# Side chains at a minibinder's interface with a putative restriction endonuclease domain

The target was a putative restriction endonuclease domain-containing protein from Pseudomonadota, or possibly one domain of it: MSLPAAQHRFSADDFLVWEAGQERKHEYLDGEVFAMAGASDAHVTIAGNLFIALRTHLRSGPCSVYISDMKLHAAADNAFFYPDVFVTCSQTDRAQNLTKGEPSLIAEVLSPGIAAYDRGQKFAAYRRFPTLREYLLVDSERVAVELFRRDEDSNLWVLHPFAADEQVTLSSVGLTLPVSALYEDVQLERGGASTAQVNAPADQAGHAARSD

The starting design was a minibinder of 66 residues: GIIHEIIHLEESSNSDDRLEIDLTEDEFDELMSKAFDVFYDNYDDGSTFEEAAVVIANEFLERQNQ

In silico complex, binder last:
């Protein structure tokens, strides 16, 4: 159960103690607490595809990749998040058990209905990590992949979109993978030309006719 | 810091076809917040985040040229 912010002021330390007793994960931003909602099949599958690619690529090296359940501490914003996927290459983070604070790559799978959180506000918090080089956005309902990359020399952020037939280069971790690999076995709800057409709910040639 | 670029890119990553804009950090945060708002408001119409970000970036460029 979420604790209403108006009843009681929560410090970051109060949040960590309180959340440890909860049945589901919550995010925290400077006194406010947000319960995390369940994710769609497409959302979880995309995050899993990315995690598998990163985990395979990063094994035996200094970097670790996490999916869903590792808490990221955005100390400059007095915040705790659970990114869908993130990578840290930090020796400091290697020594931490329950939180990380020095991500190199953060990836978020986008779904409609994210109402409790302004994504720009979340990205602003992520941008204050000195270690963060890339922020990847992957749409869960159609093939759309967009990458923000920080230029190390200028500290400017550059937006790189990728088409369905292109490869995504994650320079922060030295991984290139096809956009299609992120969507492997993903049932798209919008914009898909082939597989989604067959399963499109607009006609639902058997779905709308039955109480499924 | 001052953020000097929002880039509209070709399909390949670091293309020469860019939209460049000089922004303070606060302006970049505002641009990004507005871009996400536009993206979600038009999600059902097929808007991508990049398309929304370009729309807002062009609005900021128009303000800067006044």

The site spanned target strands bearing Leu137, Phe148 and Leu159, a helical stretch bearing Phe123 and Arg127, and nearby loops. The binder faced it with two helices, a strand and connecting loops. Every residue numbered above 100 here belongs to the target, and the rest belong to the binder.

All structures and all verdicts on binding came from computed predictions, not measurements. Each trial was compared with the best design so far, the reference, which at first was the starting design.

## Trial 1: Phe28Ala

Phe28Ala, in the binder's first helix, was predicted to be severely damaging. The phenylalanine had rested against target Phe123 and Arg127. Alanine's methyl group probably could not fill that space. The variant had no reliable placement on the target and was dropped.

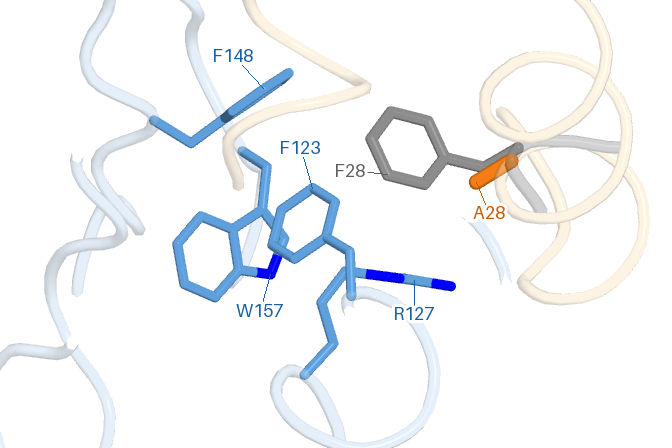
Phe28Ala is overlaid on the reference pose, with the old side chain gray, the new one orange, and target Phe123, Arg127, Phe148 and Trp157 blue. Each close-up shows one of several predicted models, with close polar atoms joined by dashes; the text goes by what most predictions agree on, which may be fewer bonds.

## Trial 2: Glu11Leu, Phe28Ile and Phe49Ile

Together, Glu11Leu, Phe28Ile and Phe49Ile were predicted to be strongly damaging and were not kept. Loop residue Glu11 had lacked a steady partner, whereas Phe49, in the second helix, had met target Leu137, Phe148 and Leu159. Isoleucine preserved hydrophobicity at positions 28 and 49 but perhaps lacked the rings' reach.

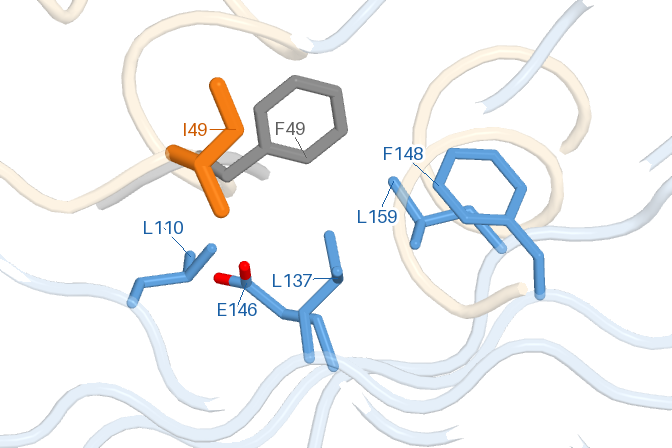
Phe49Ile is superimposed on the reference pose near target Leu137, Phe148 and Leu159.

## Trial 3: His4Trp, Glu11Leu and Tyr43Gln

The prediction for His4Trp, Glu11Leu and Tyr43Gln was heavily damaging, so the reference stood. His4, on the binder's strand, had touched target Leu156. Tyr43, in the first helix, had nestled among Pro112, Asp139, Glu141 and Arg142, hydrogen bonding to Asp139. Glutamine may have fitted there poorly, though its effect was not isolated.

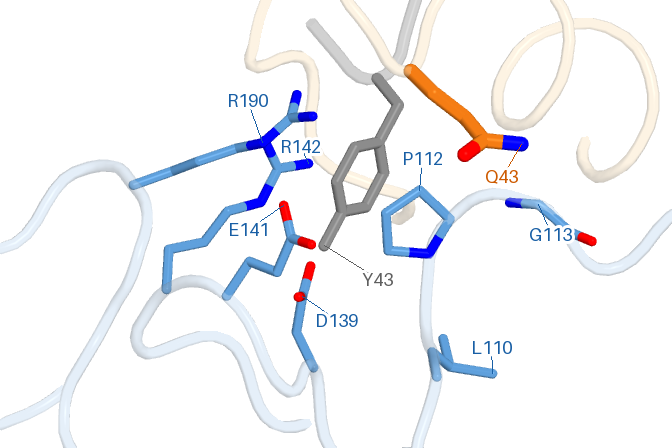
Tyr43Gln is laid onto the reference pose beside target Pro112, Asp139, Glu141 and Arg142.

## Trial 4: Ile7Gly, Glu10Ile and Ser12Thr

Ile7Gly, Glu10Ile and Ser12Thr were set aside as a combination predicted to be very damaging. The original residues had only grazed target Leu159, Pro161 and Glu166, respectively, so contacts explained little. Flexible glycine may have loosened the binder's strand.

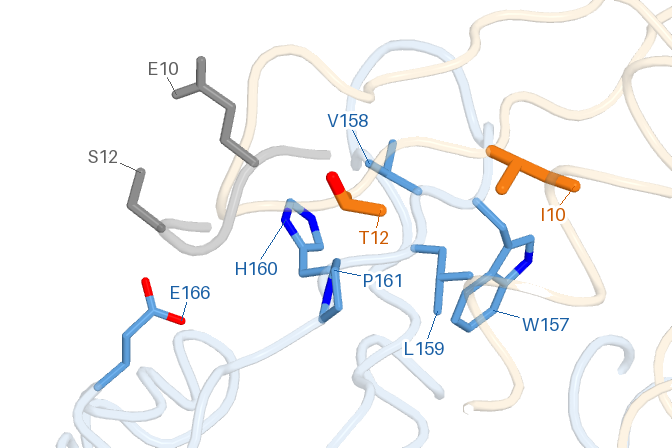
Glu10Ile and Ser12Thr are overlaid on the reference pose near target Leu159, Pro161 and Glu166.

## Trial 5: Phe36Leu

On its own, Phe36Leu was predicted to be strongly damaging and was discarded. This first-helix ring had lain against target Arg119, Gly120 and Leu137. Glycine leaves its backbone accessible, and a flat ring plausibly covered that surface better than branched leucine.

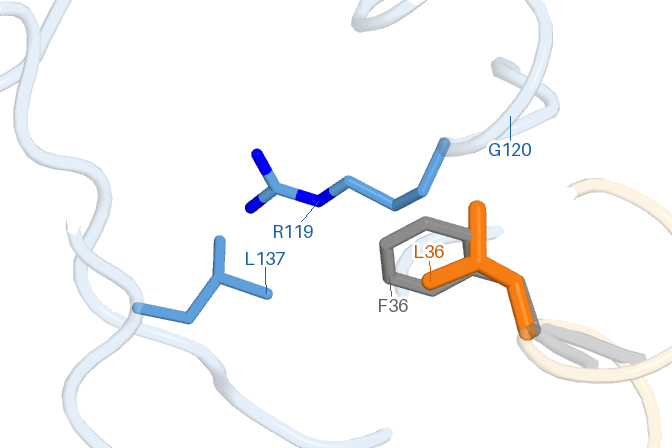
Phe36Leu is placed on the reference pose beside target Arg119, Gly120 and Leu137.

## Trial 6: Glu11Ile, Tyr43Glu and Gly46Glu

Combining Glu11Ile, Tyr43Glu and Gly46Glu was predicted to be severely damaging, leaving the reference unchanged. Loop residue Gly46 had just brushed target Arg142. That arginine could attract a carboxylate, but glutamate at 43 sacrificed the ring and may have been repelled by Asp139 and Glu141.

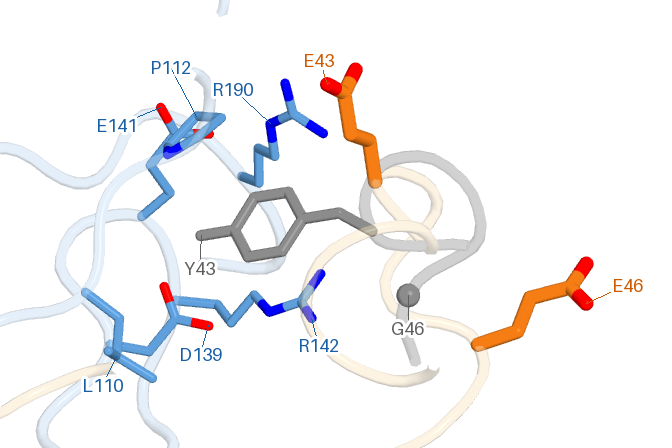
Tyr43Glu and Gly46Glu are superimposed on the reference pose near target Asp139, Glu141 and Arg142.

## Trial 7: Tyr40Thr, Tyr43Asn and Asp44Thr

The first-helix substitutions Tyr40Thr, Tyr43Asn and Asp44Thr were jointly predicted to be highly damaging and went no further. Tyr40 had skimmed target Leu110, Ser111, Ile114 and Arg119, while Asp44 had no consistent partner. Lost tyrosine packing could have mattered, as could the modest helix preference of the replacements.

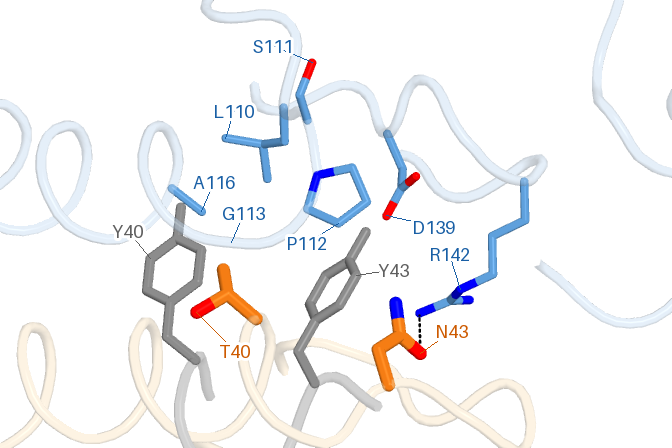
Tyr43Asn and Tyr40Thr appear with target Leu110, Pro112, Asp139 and Arg142.

## Trial 8: Ser12Arg, Ser13Leu and Tyr43Gln

A variant with Ser12Arg, Ser13Leu and Tyr43Gln was predicted to be strongly damaging and was dropped. The two loop serines had offered little or no contact. Arginine might have paired with target Glu166, but no dependable bound arrangement emerged. Losing Tyr43's ring was again a possible cause.

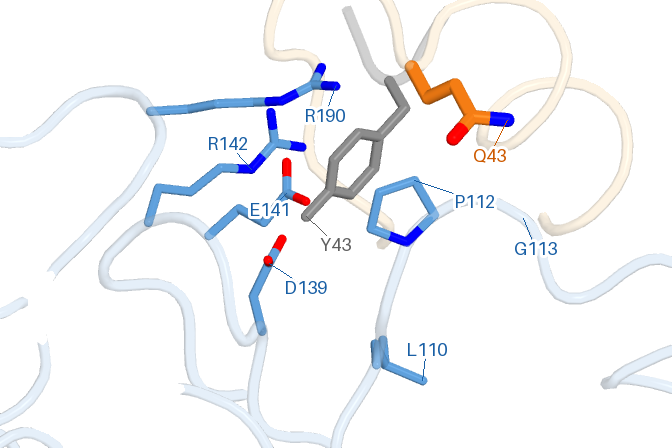
Tyr43Gln is overlaid on the reference pose among target Pro112, Asp139, Glu141 and Arg142.

## Trial 9: Ser12Pro, Asn14Asp and Phe28Leu

Ser12Pro, Asn14Asp and Phe28Leu were predicted to be damaging, though less drastically, and the reference held. Loop residue Asn14 had not steadily engaged the target. Leucine perhaps retained some of Phe28's packing against target Phe123, but the accompanying substitutions and an uncertain placement left that open.

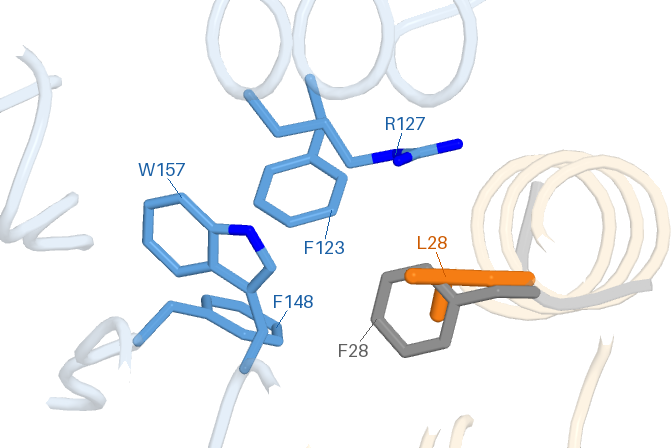
Phe28Leu is shown with target Phe123, Arg127, Phe148 and Trp157.

## Trial 10: Glu11Leu, Ser13Leu and Asp44Ser

Glu11Leu, Ser13Leu and Asp44Ser, predicted to be severely damaging as a set, were not retained. None of the original residues had a stable target contact, so contacts did not explain the result. It also complicated trials 2, 3 and 8, which shared Glu11Leu or Ser13Leu.

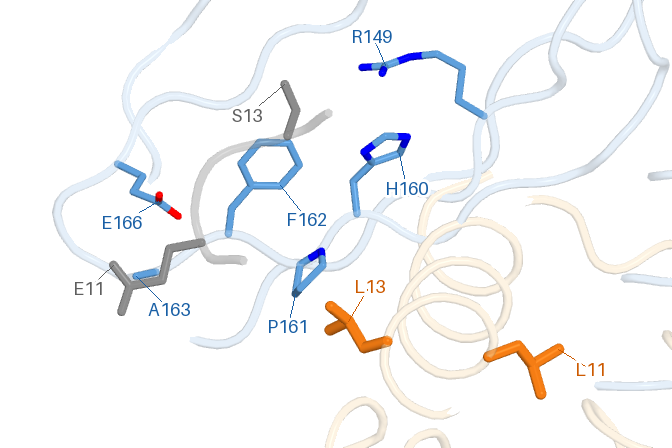
Ser13Leu and Glu11Leu are laid onto the reference pose near target Pro161, Phe162, Ala163 and Glu166.

## Trial 11: Phe36Gln

The single substitution Phe36Gln was predicted to be very damaging and was set aside. A polar amide replaced the ring that had covered target Gly120 and Leu137. Burying it would probably have cost hydrogen bonds to water with little packing in return.

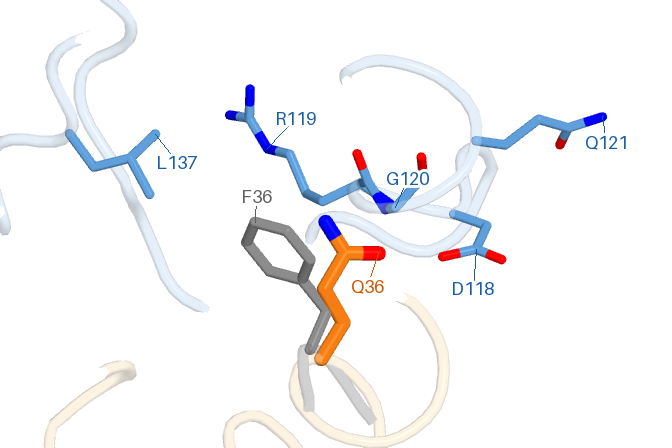
Phe36Gln is superimposed on the reference pose beside target Arg119, Gly120 and Leu137.

## Trial 12: Ser13Tyr, Phe36Gln and Tyr40Gln

For Ser13Tyr, Phe36Gln and Tyr40Gln, the predicted effect was heavily damaging, and the reference remained. Both rings beside target Arg119 were gone. Given trial 11, Phe36Gln alone could have accounted for the loss, and the other substitutions did not rescue it.

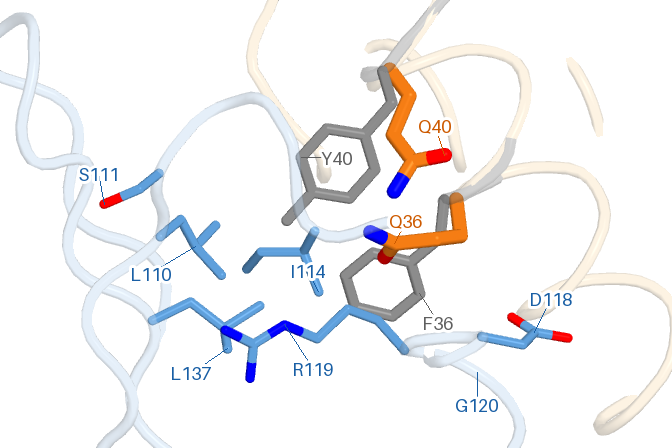
Phe36Gln and Tyr40Gln are overlaid on the reference pose near target Leu110, Arg119, Gly120 and Leu137.

## Trial 13: Phe49Arg

Introducing Phe49Arg was predicted to be severely damaging, so phenylalanine stayed. Its target neighbors Leu137, Phe148 and Leu159 formed a hydrophobic patch, probably a costly place to bury a charge. The variant could not be positioned with confidence.

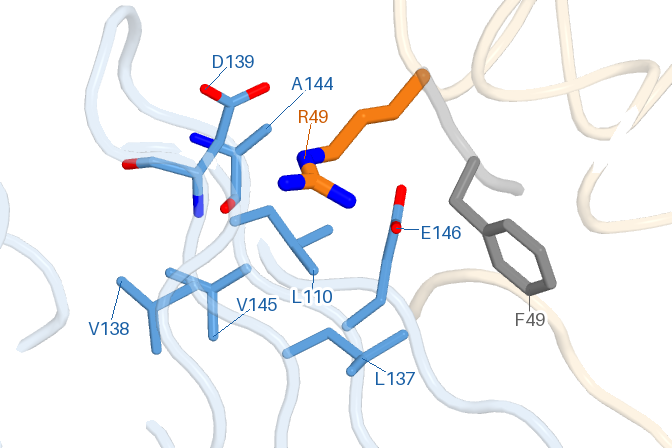
Phe49Arg is placed on the reference pose among target Leu110, Leu137, Asp139 and Glu146.

## Trial 14: Phe36Tyr

Phe36Tyr was predicted to be damaging, although less so than leucine or glutamine there, and was not kept. Retaining a ring may have preserved some fit against target Arg119, Gly120 and Leu137, while the added hydroxyl perhaps lacked room or a partner. The modelled complex was too uncertain to tell.

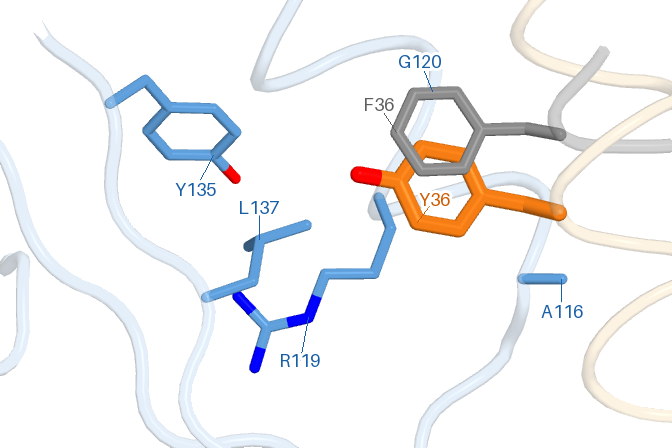
Phe36Tyr appears beside target Arg119, Gly120, Tyr135 and Leu137.

## Trial 15: Leu9Lys

In the loop after the binder's first strand, Leu9Lys was predicted to be strongly damaging and was discarded. Leu9 had leaned against target Leu159, which also contacted binder Phe49. Charged lysine probably disturbed this hydrophobic cluster.

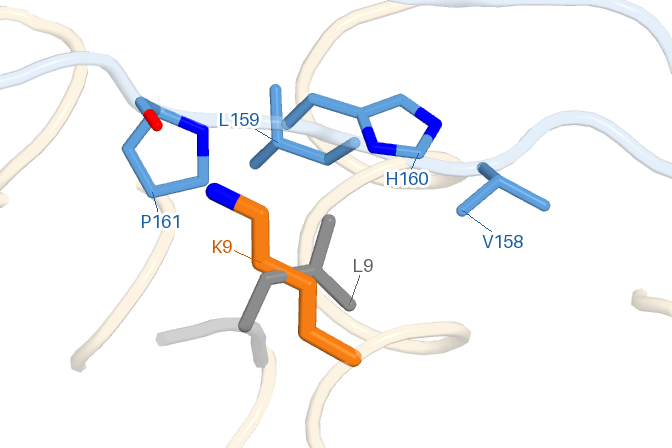
Leu9Lys is laid onto the reference pose near target Val158, Leu159, His160 and Pro161.

## Trial 16: Glu50Thr

Glu50Thr, in the second helix, was predicted to be strongly advantageous, and the variant became the reference. Glutamate had lain against target Glu146, Leu159 and Pro161, with a backbone hydrogen bond to Glu146. Threonine kept that bond and the packing against Glu146 and Pro161, and added a side-chain hydrogen bond to Glu146. The likely benefit was exchanging a negative charge beside a carboxylate for a small hydrogen bond donor.

Elsewhere, binder Phe28 reached target Trp157 and binder Phe49 gained a backbone hydrogen bond with Glu146, while binder Ser47 lost its own with Arg142.

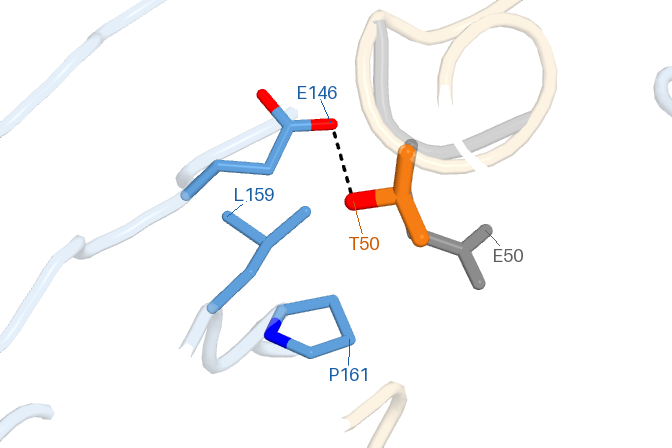
Glu50Thr is shown with target Glu146, Leu159 and Pro161.

## Trial 17: Glu5Leu, Glu11Pro and Met32Ile

Added to the Thr50 reference, Glu5Leu, Glu11Pro and Met32Ile were predicted to be highly advantageous and were carried forward. On the strand, Glu5 had only grazed target Trp157, whereas leucine settled against it. In the loop, Glu11 had lacked a steady partner, whereas proline met target Pro161, Phe162 and Ala163. In the first helix, Ile32 kept methionine's contacts with Phe123 and Phe148.

Binder Ile2 and His4 also gained backbone hydrogen bonds with target Asn155, and binder Glu25 formed a salt bridge with Arg127. Added nonpolar contact and a stiffer loop may have seated the strand better, but no substitution could be credited alone.

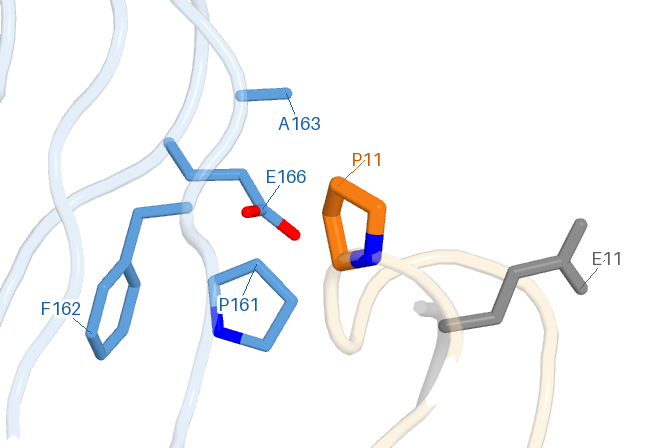
Glu11Pro appears near target Pro161, Phe162, Ala163 and Glu166, with the earlier binder overlaid on the new pose.

## The design with Glu5Leu, Glu11Pro, Met32Ile and Glu50Thr

The best design overall, predicted to bind far better than the start, had this sequence: GIIHLIIHLEPSSNSDDRLEIDLTEDEFDELISKAFDVFYDNYDDGSTFTEAAVVIANEFLERQNQ

Its interface was modelled with confidence. The binder's strand paired with the target's, backbone to backbone, through hydrogen bonds from His4, Ile6 and His8 to target Asn155, Trp157 and Leu159.

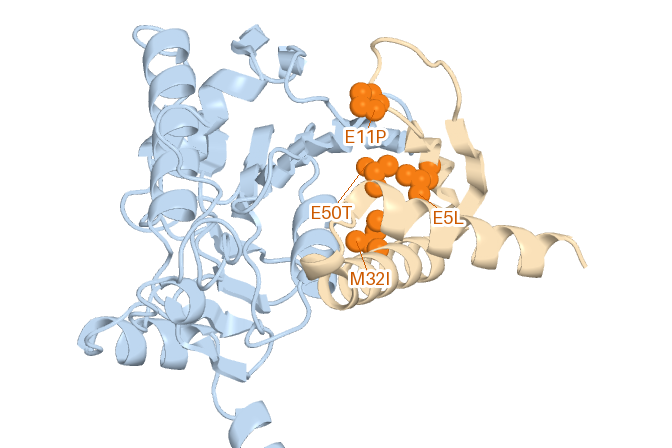
The whole final complex shows the target in pale blue, the binder in pale orange, and side chains that differ from the start as orange spheres.

## What this target wanted from a binder

The predictions favored phenylalanine at binder position 28 against target Phe123 and Arg127, at 36 against Arg119, Gly120 and Leu137, and at 49 against Leu137, Phe148 and Leu159. They preferred leucine to lysine at 9 and, beside target Glu146, neutral threonine to glutamate at 50. Tyrosine appeared suited to 43, offering both packing and a hydrogen bond to Asp139, although it was never changed alone. Nonpolar Leu5, Pro11 and Ile32 were favored as a group, in a design whose acidic Glu25 and Asp29 complemented target Arg127.

The same predictions argued against shrinking the interface rings, adding polarity at 36, placing charge on the hydrophobic patch, or setting an acid beside target Glu146. More tentatively, they discouraged glycine within the binder's pairing strand.